Side-chain substitutions in a minibinder against a Myxococcota ABM domain

The target is an ABM domain-containing protein from Myxococcota.

Target sequence: MANMVIAVYRPREGHEARLLEVVREHVPALRRLGLATARPPVVLRAKDGSLLEIFEWVSAEAVEKAHHHPEVQKLWARFEEVCEWTPLGALEEAKVPFSHFDLVEF

Starting minibinder: SIQYMVYDLYFMLRNVAGKVKDPGLKAEIRRLAQELIPFARDSSPLAAEIISSLYREAAAIKEAGADPAAVRRLLRRGFRELRRLRAAQ

This is the structural model for those sequences.
């Protein structure tokens, strides 16, 4: 069963541009590996510089496979160097009913 | 289910790895994170408590700057808990 997720990436200081490069490659790589659906991701920028990536896994099994996949491990190591994965609730935008974000286009 | 708790811990451990400079220590954190993934299918209260407790410790270590001594203690505890989880299967 396909499922939507929201990933939140808080850039390490000075790594904002590098993070954007990694995010650009993320869903295309997952899609090429058959792990994400053809649904285009939505990428948003929060006020604190965090990026939100909203995308669709093909299944719960695909999520598990990603955690073992060598190509995905290399990609997530790049994320690890430039950002931290943070809770959605940590964003100031999560505290108001009408949150506004900048759309990120690639 | 504890599936998403395990994935949350996985990424919190990777946040810790991102703050660690020593390549060997970084590799050990990644290995712990990887070896916990099979327990995503576990539904026991024991597994839930272990995963939740490891998450809290990892998060605190990350916020404190990932001091190498604290990271080594986390790793020793993490692999000990992993052995206990495997033995309970």

All structures and binding outcomes here are predictions, with no measured affinities behind them.

The first step makes the substitution R14F in helix 1 of the binder, and it underperforms the starting design in silico. The arginine packs against the target's W76 and W85, hydrogen-bonds to Q73 and forms a salt bridge with E80. Phenylalanine still lies against both tryptophans but can make neither polar interaction, which probably explains the loss. Hydrogen bonds from the binder's Y10 and Q34 also disappear. The starting design remains the template, the best design so far, on which each new step builds.

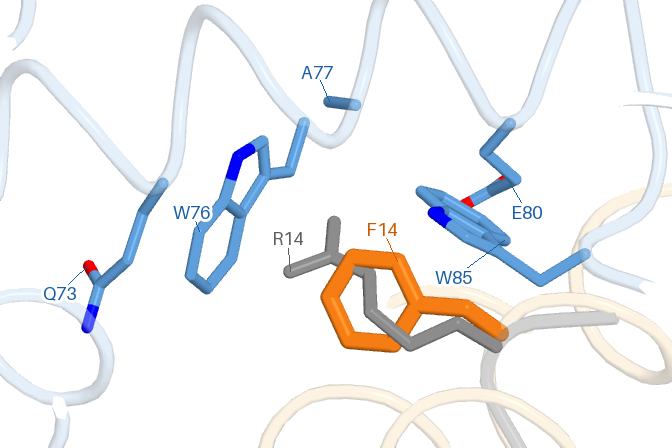
R14F beside target Q73, W76, E80 and W85, with the old side chain gray, the new one orange and target residues blue. In every panel, a dashed line is a polar contact in that particular model; some don't hold up in repeat predictions, and the text doesn't count them.

Q3R, near the start of helix 1, leaves the prediction essentially unchanged. Glutamine and arginine alike only graze the target's A60, so the added charge finds no steady partner. The template keeps Q3.

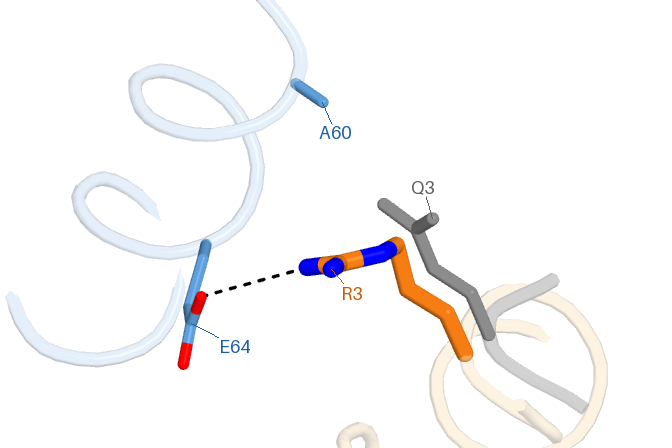
Q3R near target A60 and E64.

The next step combines K26Q and I37W in helix 2, and the pair is expected to hurt. Glutamine gives up the lysine's salt bridge with target E81. The isoleucine rests against target H67 and H68, whereas the bulkier tryptophan holds only H67. The binder's Y7 also loses H67, and its Q34 no longer hydrogen-bonds to H68. Either substitution could be responsible, and neither is kept.

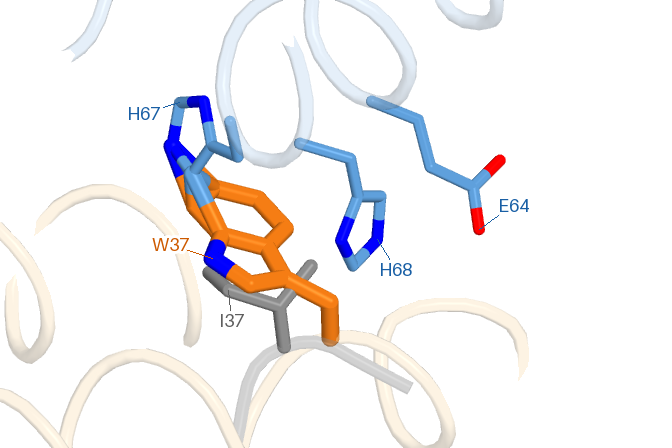
I37W with target E64, H67 and H68.

With F11H in helix 1 and R41W in helix 2, the design comes out far behind in the prediction. In the template, F11 packs against the target's W76 and W85, and R41 pairs with target E64. The variant cannot be placed on the target with confidence, so its contacts are unknown. A more polar ring against the tryptophans and the removal of a paired charge are both plausible causes.

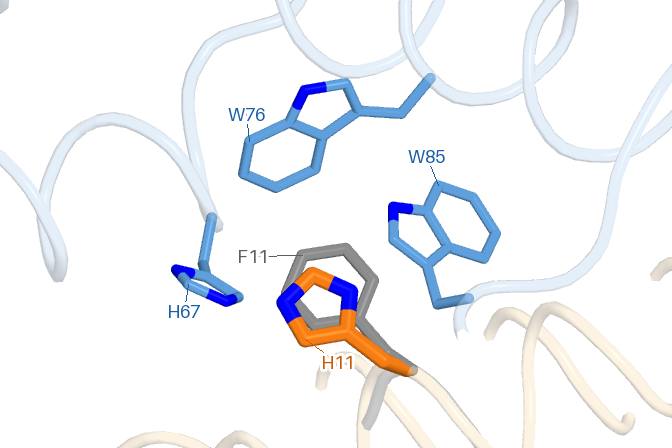
F11H, laid onto the earlier design's pose, with target H67, W76 and W85.

Y10V and K19R, both in helix 1, together outperform the template in silico. The tyrosine touches target H67 and W76 and hydrogen-bonds to Q73. Valine retains only H67, but the binder's F11 now reaches that histidine too, perhaps because the smaller neighbor leaves room. R19 preserves the lysine's salt bridge with target E84, while lying near the like charges of target R10 and R12. The binder's Q34 loses its hydrogen bond to H68. The credit cannot be divided, and both substitutions enter the template.

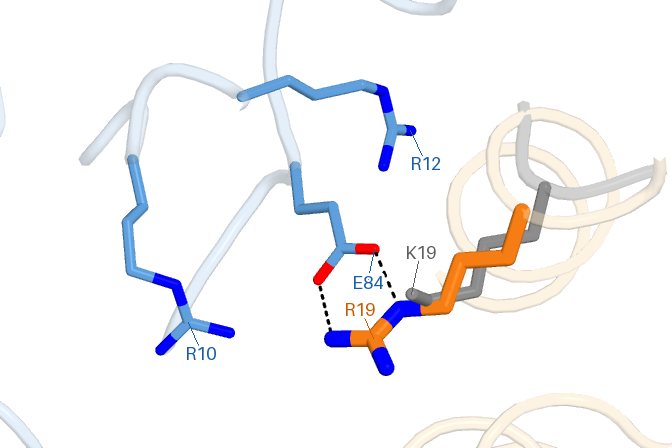
K19R among target R10, R12 and E84.

Reversing a charge in helix 3 with K62E is expected to hurt. The lysine packs against target E84 and forms a salt bridge with it, despite the nearby positive charge of target R10. Glutamate gains no steady pairing with R10 and instead puts a negative charge beside E84. Attraction to E84 seems to matter more than repulsion from R10, and K62 stays.

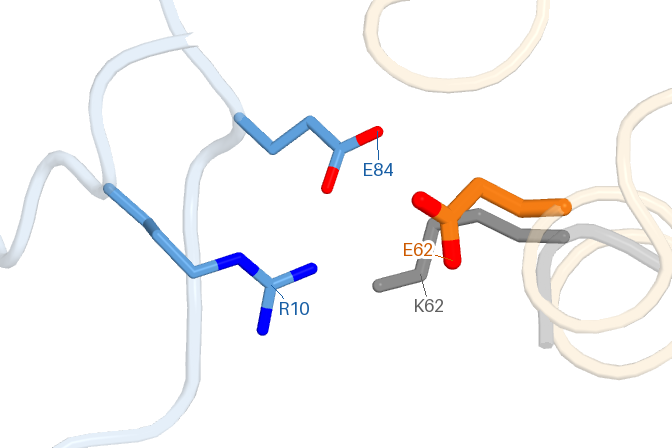
K62E with target R10 and E84.

R30H, in helix 2, comes out far ahead in the prediction. The arginine forms salt bridges with target E80 and E81, while histidine hydrogen-bonds to E80 and packs against it. A compact ring may fit this spot better than a long, flexible chain, since exposed salt bridges often contribute little. The contacts alone do not explain so large a gain, however. H30 joins the template.

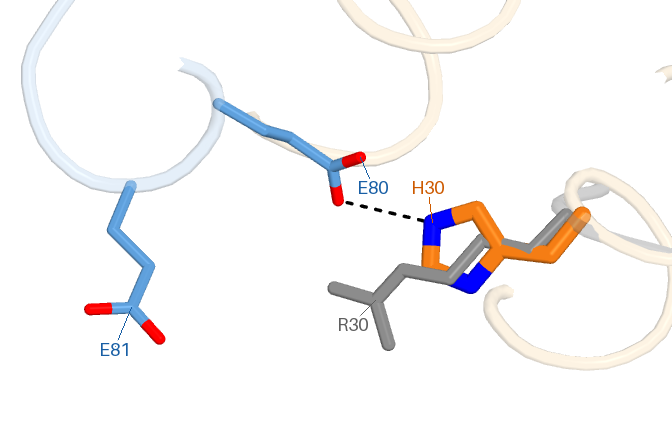
R30H beside target E80 and E81.

The prediction is about level after E63Q in helix 3 of the binder. Neither side chain holds a lasting contact with the target, so removing the charge has little to act on. The template is unchanged.

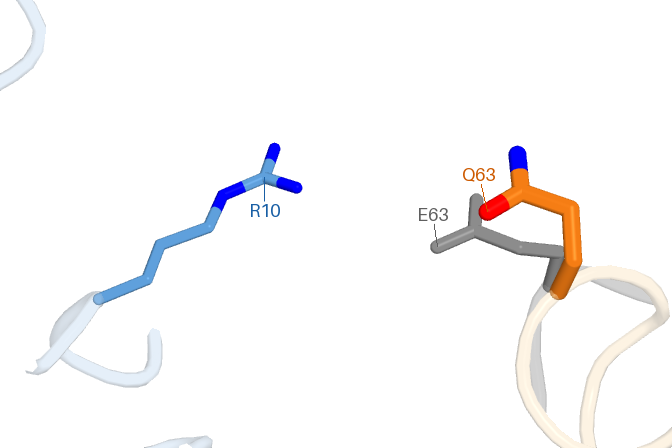
E63Q near target R10.

G18F in helix 1, made along with R41G in helix 2, underperforms by a wide margin in silico. G18 only brushes target R12 and E80, whereas phenylalanine presses against both and against E81. Glycine at 41 abandons the salt bridge with target E64. Elsewhere, the binder's Y4 gains a hydrogen bond to target N3, but its R14 loses contact with W76. A large ring among charged residues, the missing salt bridge and glycine's tendency to loosen helices could all contribute. The pair is discarded.

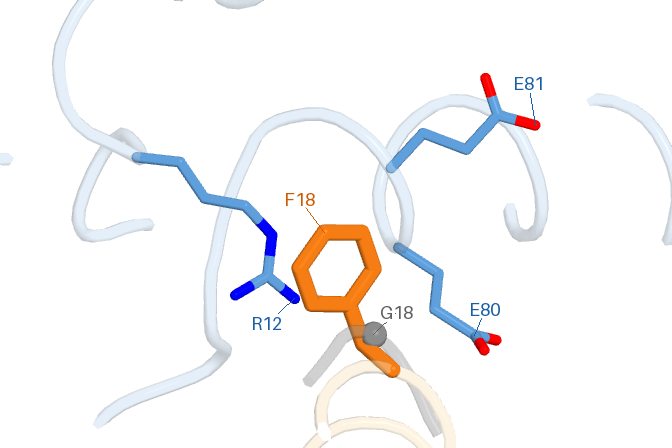
G18F with target R12, E80 and E81.

Placing asparagine in helices 2 and 3, through H30N and K62N, is expected to hurt greatly. N30 hardly reaches target E80, losing the histidine's hydrogen bond and packing. N62 hydrogen-bonds to target E84, but lacks the lysine's charge and snug contact. The binder's Q34 gains a hydrogen bond to target Q73, yet the likely net effect is a looser hold on both glutamates. H30 and K62 remain.

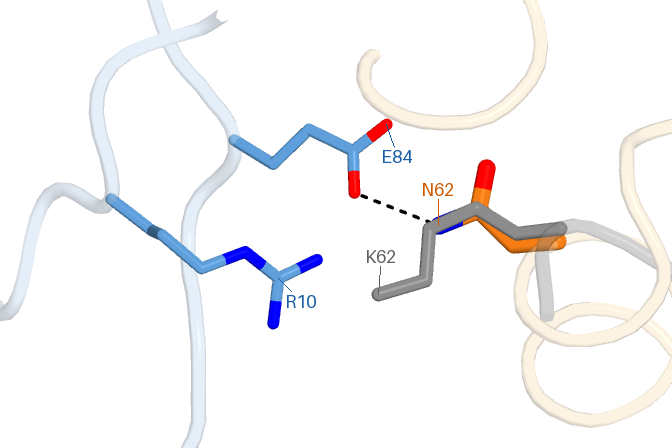
K62N beside target R10 and E84.

A17I, in helix 1, puts the design far behind in the prediction. Alanine and isoleucine each make only glancing contact with target E80, so the changes of interest lie elsewhere. Hydrogen bonds vanish between binder R14 and target Q73, binder H30 and target E80, and binder Q3 and the backbone of target A60, although binder Q34 gains one to Q73. The branched side chain may nudge its neighbors out of position. Alanine is retained.

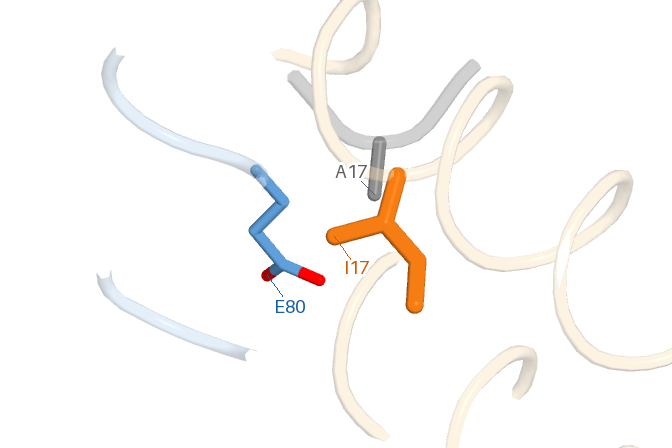
A17I near target E80.

Next come F11Y and R19Y in helix 1, which strongly underperform the template in silico. Y11 still packs against target W76 and W85, but exchanges the phenylalanine's packing on H67 for a hydrogen bond. Y19 lies against target E84 and hydrogen-bonds to it in place of the arginine's salt bridge, while the binder's K62 stops packing on E84. The new hydrogen bonds apparently do not repay these losses, and neither tyrosine is adopted.

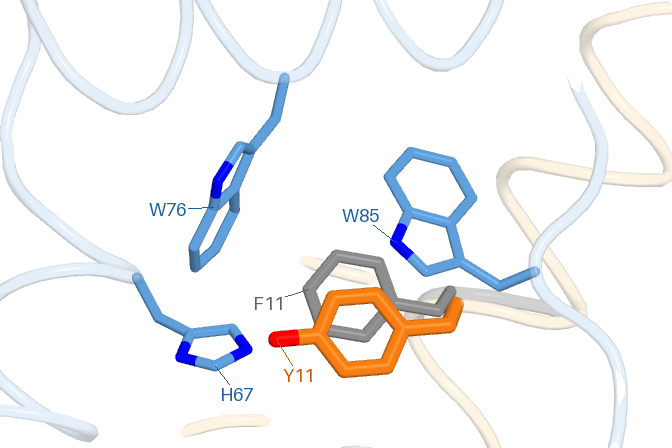
F11Y with target H67, W76 and W85.

When F11Y is paired with Q34I in helix 2, the design comes out behind in the prediction. Y11 makes the same exchange at target H67. Q34 only skims target H67 and Q73, and isoleucine has no steady contact, while the binder's K26 picks up a salt bridge with target E80. Tyrosine is common to this setback and the previous one, suggesting that its hydroxyl suits the site poorly, though it is never tested alone. The template stands.

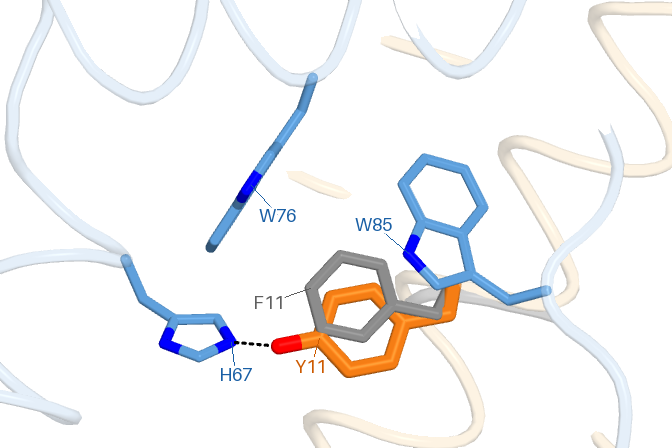
F11Y, from the variant with Q34I, among target H67, W76 and W85.

Shortening a helix 2 side chain with I37V makes no clear difference in silico. Valine covers target H67 and H68 just as isoleucine does, so the extra carbon appears dispensable. With nothing gained, I37 stays.

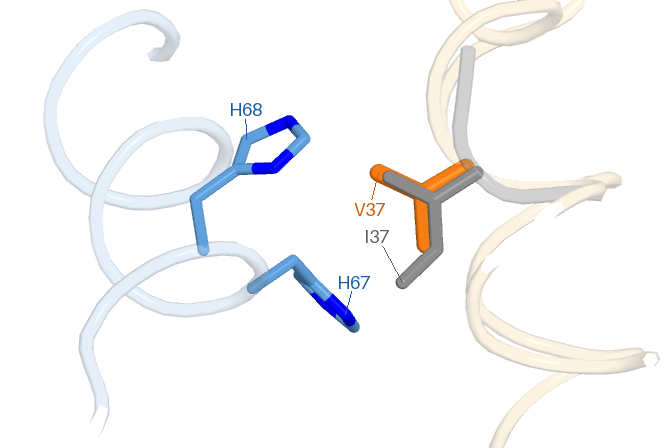
I37V against target H67 and H68.

R14K, in helix 1, is expected to hurt. Lysine still packs against target E80 and W85, but loses the arginine's contact with W76, its hydrogen bond to Q73 and its salt bridge with E80. Positive charge alone therefore seems insufficient. Arginine's flat guanidinium group can lie against aromatic rings while donating hydrogen bonds in several directions, which neither lysine nor phenylalanine can match. R14 is kept.

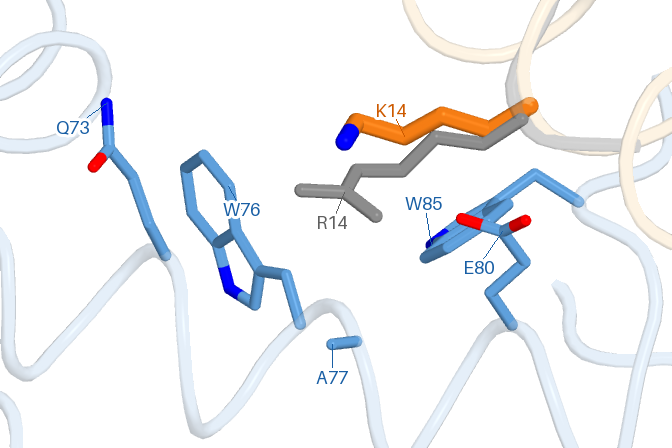
R14K with target Q73, W76, E80 and W85.

The helix 1 charge reversal R19E underperforms in silico. Glutamate escapes the arginine's repulsion from target R12, but replaces the salt bridge to target E84 with a pair of like charges. A new hydrogen bond from binder Q34 to target Q73 does not make up for it. As at binder position 62, E84 appears to set the preferred charge, so R19 remains.

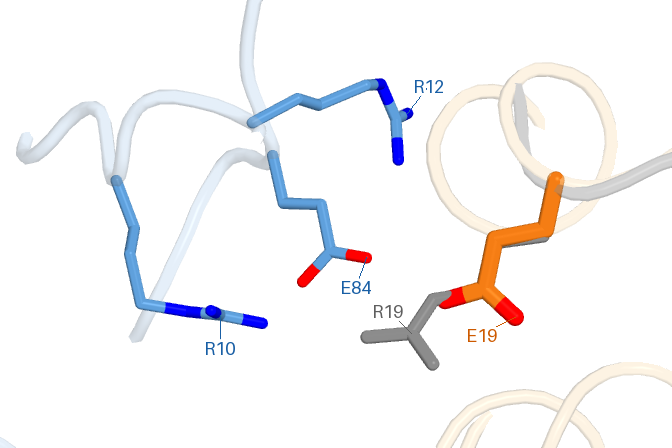
R19E among target R10, R12 and E84.

R14W and G18A, a turn apart in helix 1, fall far behind in the prediction. Tryptophan packs against target W76, A77, E80 and W85, but forfeits the arginine's hydrogen bond to Q73 and salt bridge with E80. Alanine, like glycine, scarcely meets target R12 and E80, and binder Q34 gains a hydrogen bond to Q73. The earlier results at position 14 point to the lost arginine, although a cost from A18 cannot be excluded. Both are set aside.

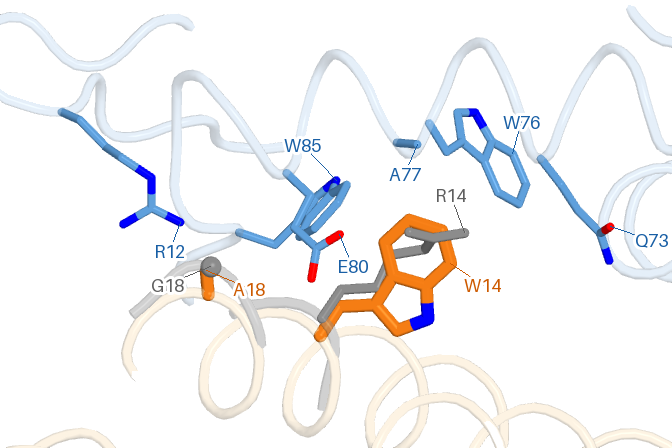
R14W and G18A with target R12, Q73, W76, A77, E80 and W85.

R19K in helix 1 with R41E in helix 2 is expected to hurt. K19 behaves like the arginine, pairing with target E84 near R12. E41, however, turns a salt bridge with target E64 into a meeting of negative charges. That reversal is the more obvious suspect, but the step does not isolate it, and the template keeps both arginines.

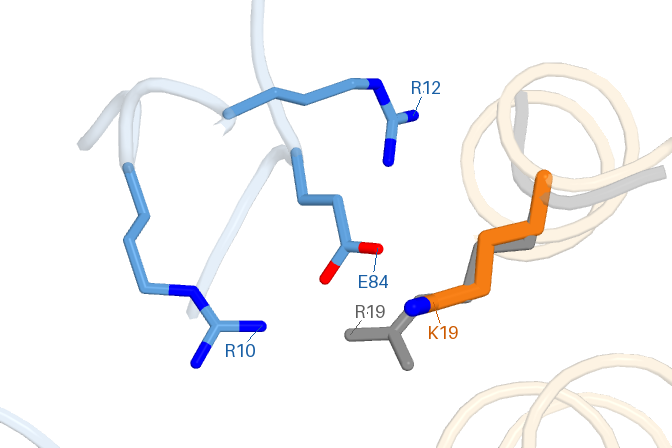
R19K beside target R10, R12 and E84.

The best design overall carries Y10V, K19R and R30H. It far outperforms the starting design in silico, and its interface is predicted with confidence.

Final sequence: SIQYMVYDLVFMLRNVAGRVKDPGLKAEIHRLAQELIPFARDSSPLAAEIISSLYREAAAIKEAGADPAAVRRLLRRGFRELRRLRAAQ

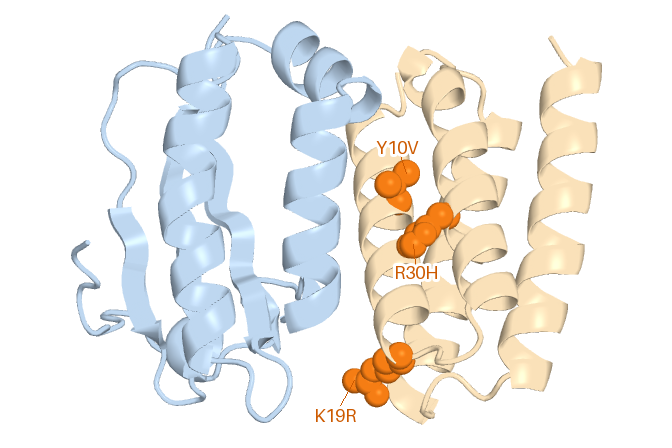
The whole final complex, with the target pale blue, the binder pale orange and side chains that differ from the start as orange spheres.

The predictions favor a binder that covers the target's aromatic residues with nonpolar side chains. Binder Y4, Y7, V10 and F11 lie along target V63, H67, W76 and W85, and isoleucine or valine at binder position 37 covers H67 and H68. Phenylalanine looks preferable to histidine or tyrosine at 11, though the evidence comes from paired substitutions. Binder N15 hydrogen-bonds to the backbone of target W85, but is never varied.

Around these residues, the predictions favor specific partners for the target's glutamates. Target E80 is best met by arginine at binder position 14, which also engages Q73 and both tryptophans, and by histidine at 30. Target E84 calls for positive side chains at 19 and 62, despite the target's own arginines nearby. Target E64 seems to want R41, although that residue is never changed alone.

The predictions argue against acidic residues facing those glutamates, against replacing binder R14, and against added bulk at 17 and possibly at 18 and 37. Binder positions 3 and 63 appear indifferent to the substitutions tried.